Mutations in a nanobody directed at a Bacillales NUDIX domain-containing protein

The target was a NUDIX domain-containing protein from Bacillales, with the sequence: MSNYIQTLRNLIGNQTLLTVGCGAIIEDDKGRILLQQRTDHSEWGIPGGLLELGETFEETVKREVCEETGLTLEDLNLFGIYSGKNGFAEYENGDKVYSVQVIFFTKNSLGI

The starting nanobody, numbered sequentially along its chain, was: EVQLVESGGGLVQAGGSLGLSCSASGLTDDIILWGWYRQAPGKQREFVARITSFGSTKYADTVKGRFTISRDNAKNTVYLQMNSLKPEDTAVYYCSSLGVFLLEYWGQGTLVTVSS

The two are predicted to dock like this:
């Protein structure tokens, strides 16, 4: 897969970039929600990652969840699509994004 | 700054009822899920209940049938109605929220004491 976001950063620097993120709400039998620690190690959130060129939203979330947790997701259902001013973030290196988030849910997961 | 504030804790006799609420202020995210957790002295924090932004609920087995979670979307507030309370329900109750843009927030907690 190409390094699309890095290529864009090389072209535009710290200017604001529009991205698409995909994540999954994964719930176990006891109502617990799977979270993972973010890259800054101080915050926890649902597993997911950025849409890559040529992927569907479902492919993105399945790939990212498998990479991050080892789970193989089944039976994804759309939870919601979110955009707007709440998607803004500025990272420590000065990079800025507005993120559109496509969120799925499932109660069915298979560990491999 | 986002703050979650619980209220409604207190002392209640076994068999009684108590309603908790948790309000969010300063939100910069859309909340997709609210949760209630509790921690008794000397024990790990445990799940109590959660409600999604579309109203789907789930409860820990130990509280099912006695506790009810609900929310008011317009007020960014989640509630926990606790009925038929037992001494084992004594704990600090925490609310949490999970936002679409992947940030989890926690309240400071409210103490519930159930006397026998």
């Amino acid at each position: 897969m190409s390094n699309y976001i890095q290529t864009l950063r090389n072209l535009i620097g710290n200017q604001t970039l529009l991205t698409v993120g995909c994540g999954a709400i994964i719930e176990d039998d006891k109502g617990r929600i799977l979270l993972q620690q973010r890259t800054d190690h101080s915050e926890w959130g649902i597993p997911g990652g950025l849409l890559e060129l040529g992927e569907t939203f479902e492919e993105t979330v399945k790939r990212e969840v498998c990479e991050e947790t080892g789970l193989t997701l089944e039976d994804l259902n759309l939870f919601g699509i979110y955009s707007g001013k709440n998607g803004f973030a500025e990272y420590e290196n000065g990079d800025k994004v507005y993120s559109v988030q496509v969120i799925f849910f499932t109660k069915n997961s298979l560990g491999i | 700054e986002v703050q979650l504030v619980e209220s409604g804790g207190g002392l209640v006799q076994a068999g009684g009822s108590l309603g908790l609420s948790c309000s969010a202020s300063g939100l910069t995210d859309d909340i997709i899920l609210w949760g209630w957790y509790r921690q008794a002295p000397g024990k790990q924090r445990e799940f109590v209940a959660r409600i999604t932004s579309f109203g789907s609920t789930k409860y820990a087995d130990t509280v099912k049938g006695r506790f009810t979670i609900s929310r008011d979307n317009a007020k960014n507030t989640v509630y926990l109605q606790m009925n038929s309370l037992k001494p084992e329900d004594t704990a600090v109750y925490y609310c949490s929220s999970l936002g679409v843009f992947l940030l989890e927030y926690w309240g400071q907690g409210t103490l519930v004491t159930v006397s026998s």

All structures and binding effects described here, however plausible, were computed and not measured.

The first round applied L33Y+S53Y+F54V to the starting design, and the variant ranked worse. In CDR1, binder L33 had rested against target I33. In CDR2, S53 had grazed target F79 and Y82, while F54 had packed against F79. The variant could not be placed reliably, so its contacts were unknown. Two bulky tyrosines may have crowded this hydrophobic surface, or valine may have been too short to replace the ring, but the effects could not be separated.

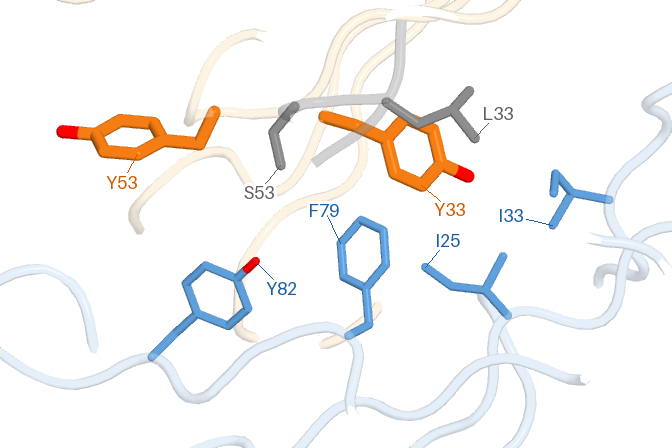
Binder mutations L33Y and S53Y near target I25, I33, F79 and Y82, with old side chains in gray, new ones in orange and target residues in blue. Here and below, any dashes link polar atoms that lie close in one sampled model; only those that persist from model to model count as bonds in the text.

In the second round, L98D in CDR3 gave a predicted loss. The leucine had packed against target I46, and the aspartate variant had no dependable binding geometry. A carboxylate pays heavily for leaving water, and an isoleucine offers it no compensating hydrogen bond, which probably explained the result.

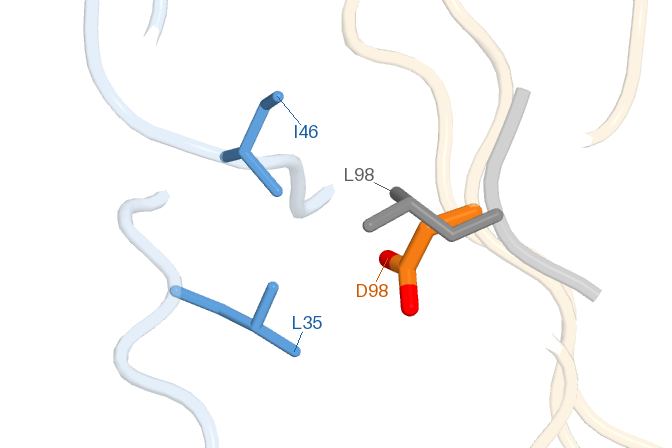
Binder mutation L98D, shown with target L35 and I46.

The third round, D30L+I32H+F101Y, produced what was expected to be a weaker binder. Binder D30 had touched target Y82, I32 had lain against target I25, F79 and Y82, and F101 in CDR3 had covered target Y82, N86, G87, S99 and Q101. No convincing complex emerged. Placing a polar histidine among the greasy neighbours of I32 was one possible cause, although none of these mutations was tested alone.

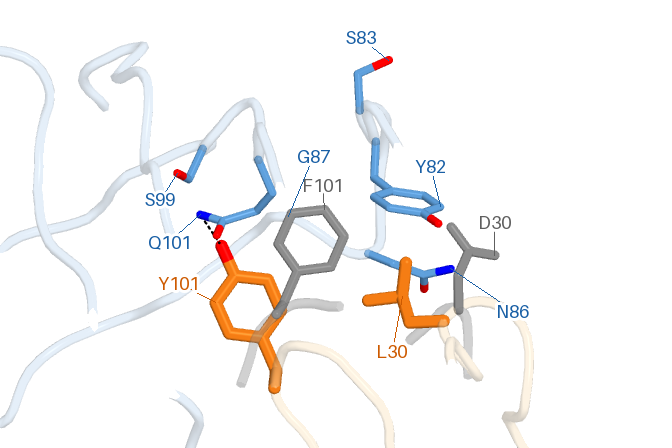
Binder mutations F101Y and D30L, shown with target Y82, S83, N86, G87, S99 and Q101.

With D29Y in CDR1, the fourth round ranked about level with the starting design. Aspartate and tyrosine both only brushed target N86. Elsewhere, binder D30 gained a hydrogen bond to N86, and binder E104 paired its backbone with that of target W44. Binder D30 and F101 lost their packing on target Y82, however, and binder K58 lost a hydrogen bond to the backbone of target D28. These changes apparently balanced, and the mutation was not kept.

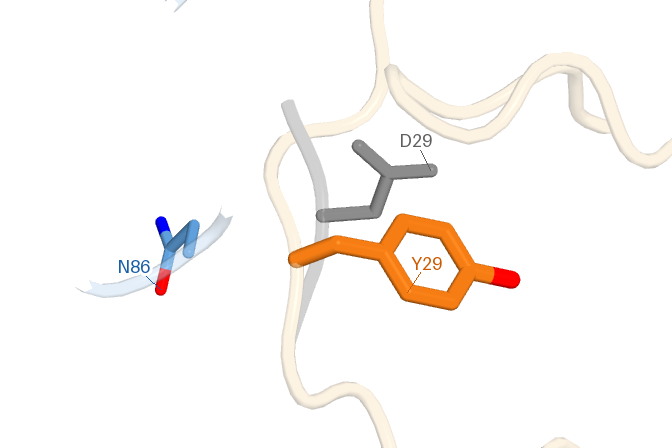
Binder mutation D29Y, shown with target N86.

The fifth round tested T28V, also in CDR1, with no clear change in predicted binding. The threonine had made only marginal contact with target N86, so little may have depended on its hydroxyl. The variant's placement was uncertain, which limited any structural reading, and the starting design remained the current lead.

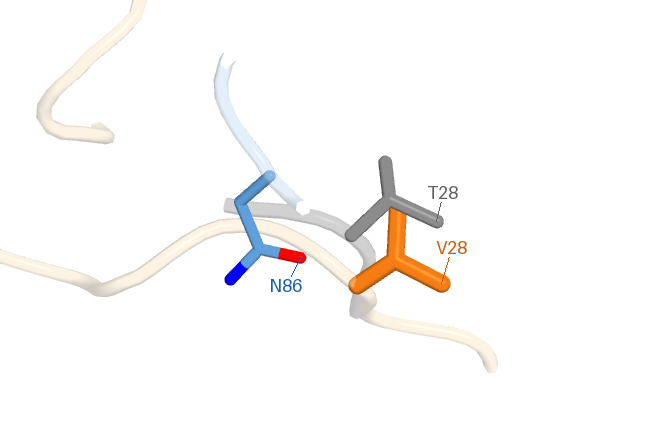
Binder mutation T28V, shown with target N86.

In the sixth round, R50S in CDR2 ranked worse. The arginine had formed a salt bridge with target E27, despite lying near the like charge of target K107. The variant yielded no trustworthy arrangement, but serine is uncharged and much shorter, so it presumably could not replace that bridge.

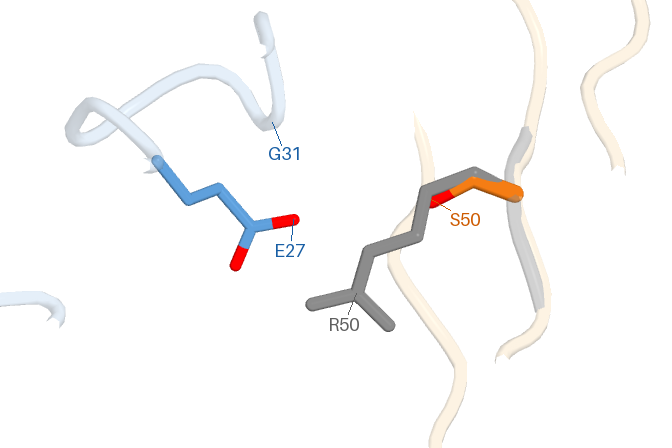
Binder mutation R50S, with the variant overlaid on the earlier design's pose, beside target E27 and G31.

The seventh round made the single mutation F101H, for a predicted gain. Whereas phenylalanine had spread from target Y82 to Q101, histidine packed only on G87 and Q101, and its backbone hydrogen-bonded to target R38. Binder R50 gained a hydrogen bond to the backbone of target G31, binder K58 settled against target E27, and the backbones of binder E104 and target W44 paired. Lost were the contacts of binder L33 with target I33, framework F47 with target K30, and K58 with the backbone of target D28. A smaller, more polar residue seemed to suit this largely polar edge of the site, though the distant adjustments may also have contributed. This variant became the current lead.

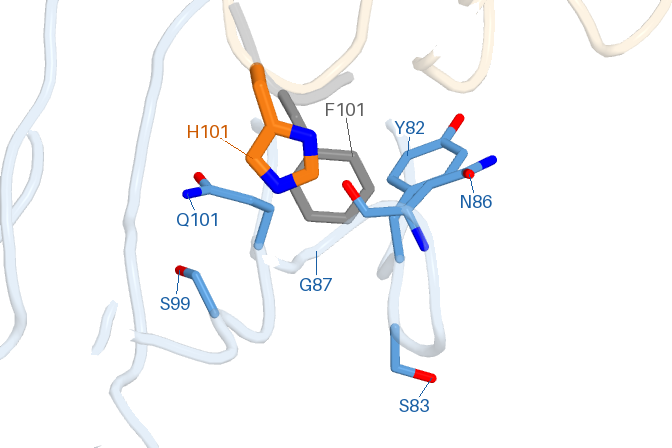
Binder mutation F101H, shown with target Y82, S83, N86, G87, S99 and Q101.

The eighth round added L102M+L103R+E104V in CDR3 and ranked about the same as the current lead. Binder L102 had packed on target I46 and made a backbone hydrogen bond with target G45. Methionine extended to target G21, C22, G23 and I103 as well, and its backbone bonded with I46 instead. Arginine at binder position 103 turned simple packing on target E43 into a salt bridge, while V104 preserved the glutamate's contact with target L35 and backbone bond to W44. Binder L98 took over from I32 on target I25, but binder R50 lost its bond to target G31 and binder F54 left target F79. The new contacts brought no net benefit, and the combination was set aside.

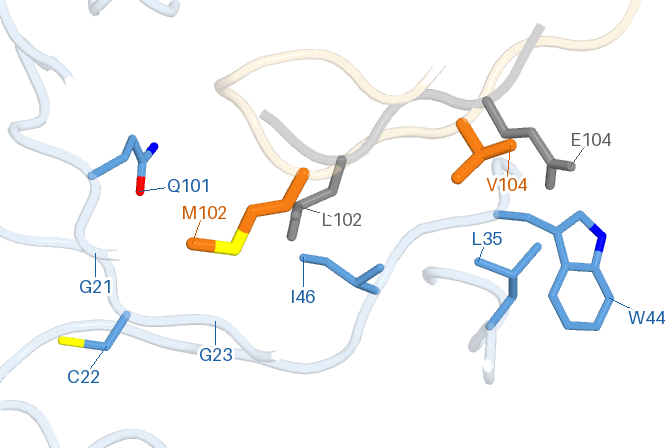
Binder mutations L102M and E104V, shown with target G21, C22, G23, L35, W44, I46 and Q101.

In the ninth round, L102M alone gave a large predicted gain. The methionine again reached beyond target I46, packing on G21, C22, G23, Q101 and I103, and its backbone partner switched from G45 to I46. The binder shifted on the target: D30 now packed on target N86 and bonded to it through its own backbone, L98 replaced I32 against target I25, and H101 left target G87. Glycines leave room on the face of a strand, and a long, flexible, unbranched side chain probably filled it better than leucine could. The result also implied that L103R, E104V or their combination had cancelled this benefit in the preceding round. The current lead now carried F101H+L102M.

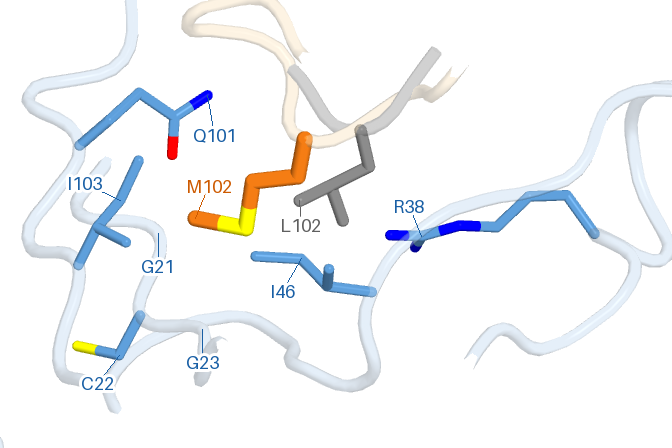
Binder mutation L102M, shown with target G21, C22, G23, R38, I46, Q101 and I103.

The tenth round combined D29Y+V100S+H101N, and the product was expected to be a stronger binder. Binder position 29 still only skimmed target N86. Binder V100 had packed on target Y82, N86 and Q101, whereas serine kept only Y82. Binder H101, which in the shifted complex had hydrogen-bonded to the backbone of target N86 and F88, gave way to an asparagine with no persistent contact. Binder D30 also lost its packing and backbone bond with N86. Since contacts were only lost, they did not explain the improvement. Smaller polar residues might have eased the fit of CDR3, but no single mutation could be credited. All three passed into the current lead.

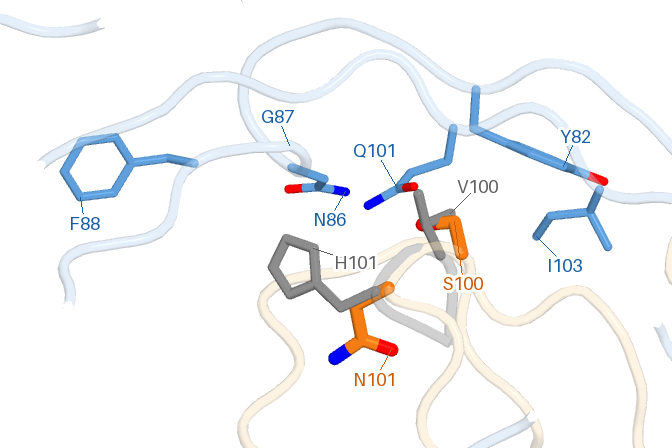
Binder mutations V100S and H101N, shown with target Y82, N86, G87, F88, Q101 and I103.

Predicted binding was essentially unchanged by T52S+S53D+E104V in the eleventh round. Binder S52 packed on target F79 as threonine had, and D53 turned a glancing contact with target Y82 into packing and a hydrogen bond. Binder V104 again retained the interactions with target L35 and W44, and binder L33 gained contact with F79. The cost of partly burying an aspartate may have offset its new bond. The apparent tolerance of E104V made L103R the likelier liability in the eighth round, without proving it. None of the three was kept.

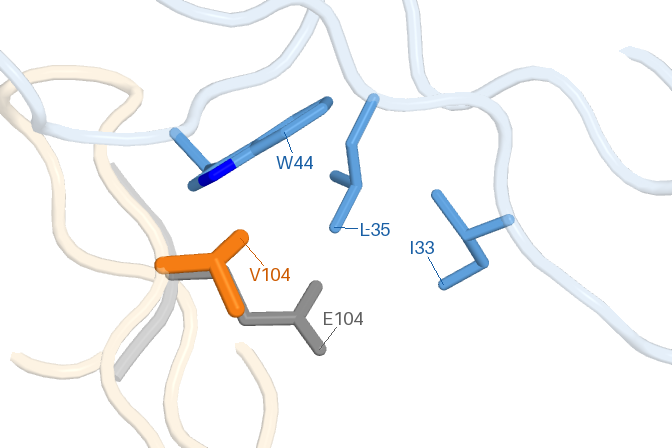
Binder mutation E104V, shown with target I33, L35 and W44.

The twelfth round, K58R in CDR2, brought neither a predicted gain nor a loss. Lysine and arginine each packed against target E27 and formed a salt bridge with it. Either long, positive side chain seemed adequate, and the current lead kept lysine.

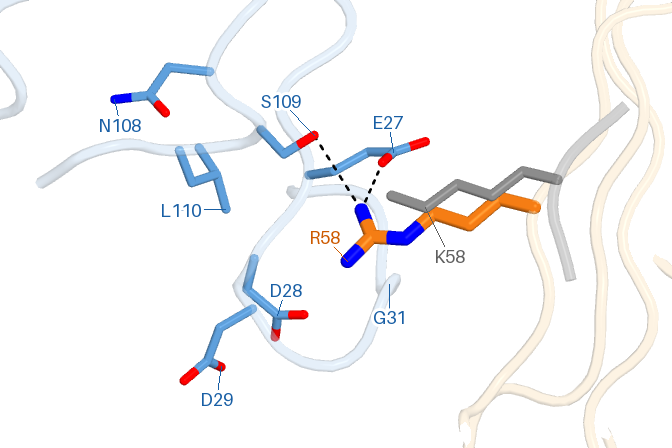
Binder mutation K58R, shown with target E27, D28, D29, G31, N108, S109 and L110.

In the thirteenth round, T28S ranked alongside the current lead and was not adopted. Serine, like threonine, lay at the very fringe of target N86. Together with the earlier valine, it suggested that neither the methyl nor the hydroxyl at this binder position mattered much.

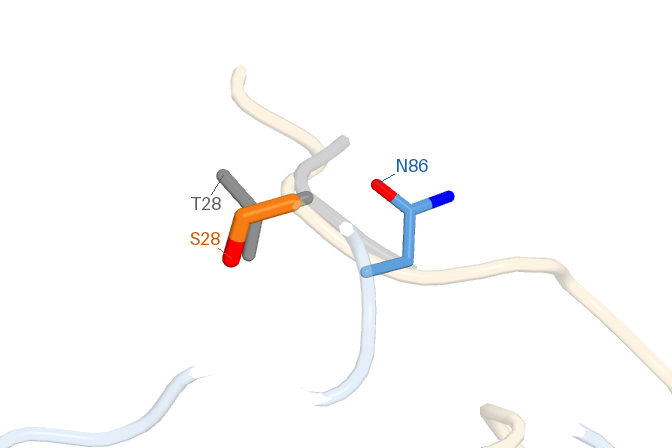
Binder mutation T28S, shown with target N86.

The fourteenth round shortened a CDR1 side chain with I31V, which left the ranking much as it was. Neither residue touched the target consistently, so the missing carbon presumably cost the interface nothing. Isoleucine was retained.

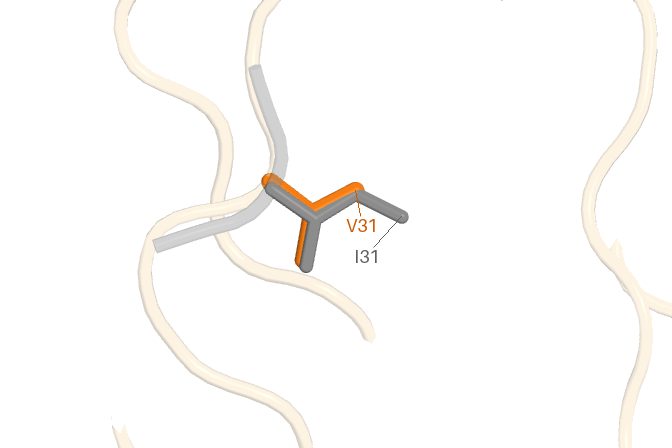
Binder mutation I31V, with no target residue near enough to be drawn.

In the fifteenth round, L103P in CDR3 was expected to be a far weaker binder. Leucine had packed on target R38 and E43, whereas proline only grazed R38 and W44. The neighbouring binder M102 lost contact with target G21, and binder F47 left target G31. Binder L98 moved from target I25 to L35, while binder I32 returned to I25. Proline has little reach and restricts the backbone, so it probably both removed useful packing and distorted the segment that positioned the methionine.

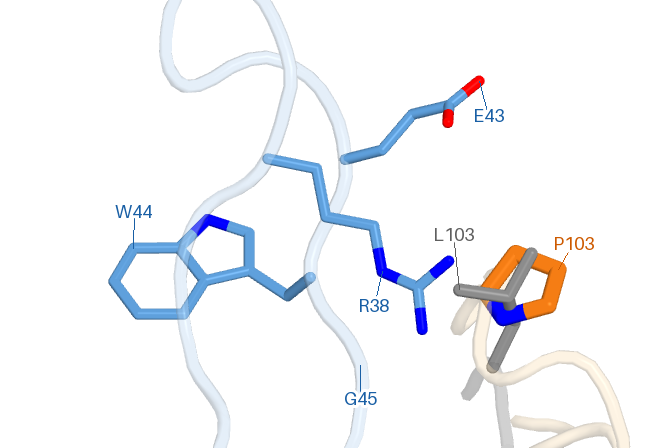
Binder mutation L103P, shown with target R38, E43, W44 and G45.

The sixteenth round placed L103F at the same position, and it ranked on a par with the current lead. Phenylalanine packed against target R38 and E43 just as leucine had. The position thus appeared to accept a larger hydrophobic side chain without rewarding it, and leucine stayed.

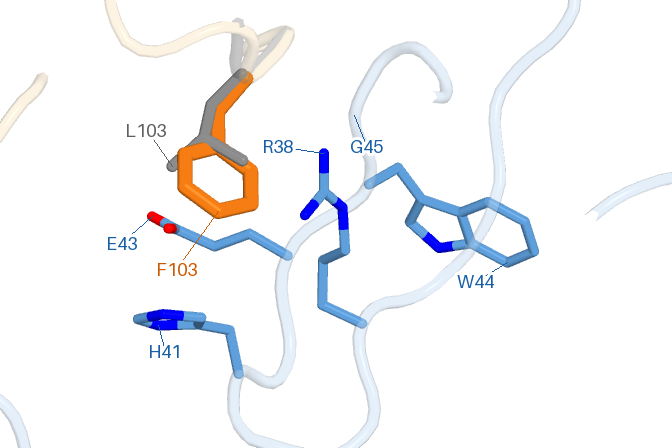
Binder mutation L103F, shown with target R38, H41, E43, W44 and G45.

The best design was therefore that of the tenth round, which differed from the start by D29Y+V100S+F101N+L102M. It ranked far better than the starting nanobody and had a confidently modelled interface. Its sequence was: EVQLVESGGGLVQAGGSLGLSCSASGLTYDIILWGWYRQAPGKQREFVARITSFGSTKYADTVKGRFTISRDNAKNTVYLQMNSLKPEDTAVYYCSSLGSNMLEYWGQGTLVTVSS

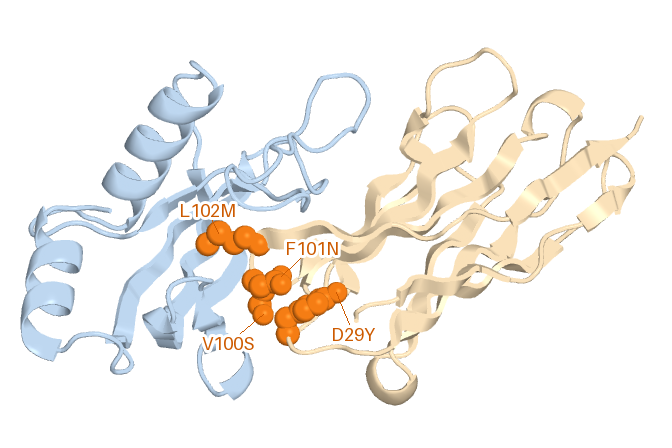
The final complex, with the target in pale blue, the binder in pale orange and the side chains that differ from the start as orange spheres.

Taken together, the predictions favored a binder anchored through CDR3, above all by a flexible methionine at position 102 lying over target G21, C22, G23, I46, Q101 and I103. Beside it, they favored a hydrophobic residue at binder position 98 against target I25 and I46, leucine or phenylalanine at 103 against target R38 and E43, and backbone pairing of binder 102 and 104 with target I46 and W44. Smaller polar residues were preferred to phenylalanine at binder position 101, and serine was accommodated at 100.

Outside CDR3, the modelled interface relied on arginine at binder position 50 and lysine or arginine at 58 to meet target E27. Binder I32 and F54 covered the aromatic patch around target F79 and Y82, and D30 hydrogen-bonded to target N86, although these positions were never varied singly. Binder positions 28, 29 and 31 made little difference in single mutations. The predictions argued against aspartate at binder position 98, removal of the arginine at 50 and, most strongly, proline at 103, and they showed that an added salt bridge or hydrogen bond did not in itself ensure a better design.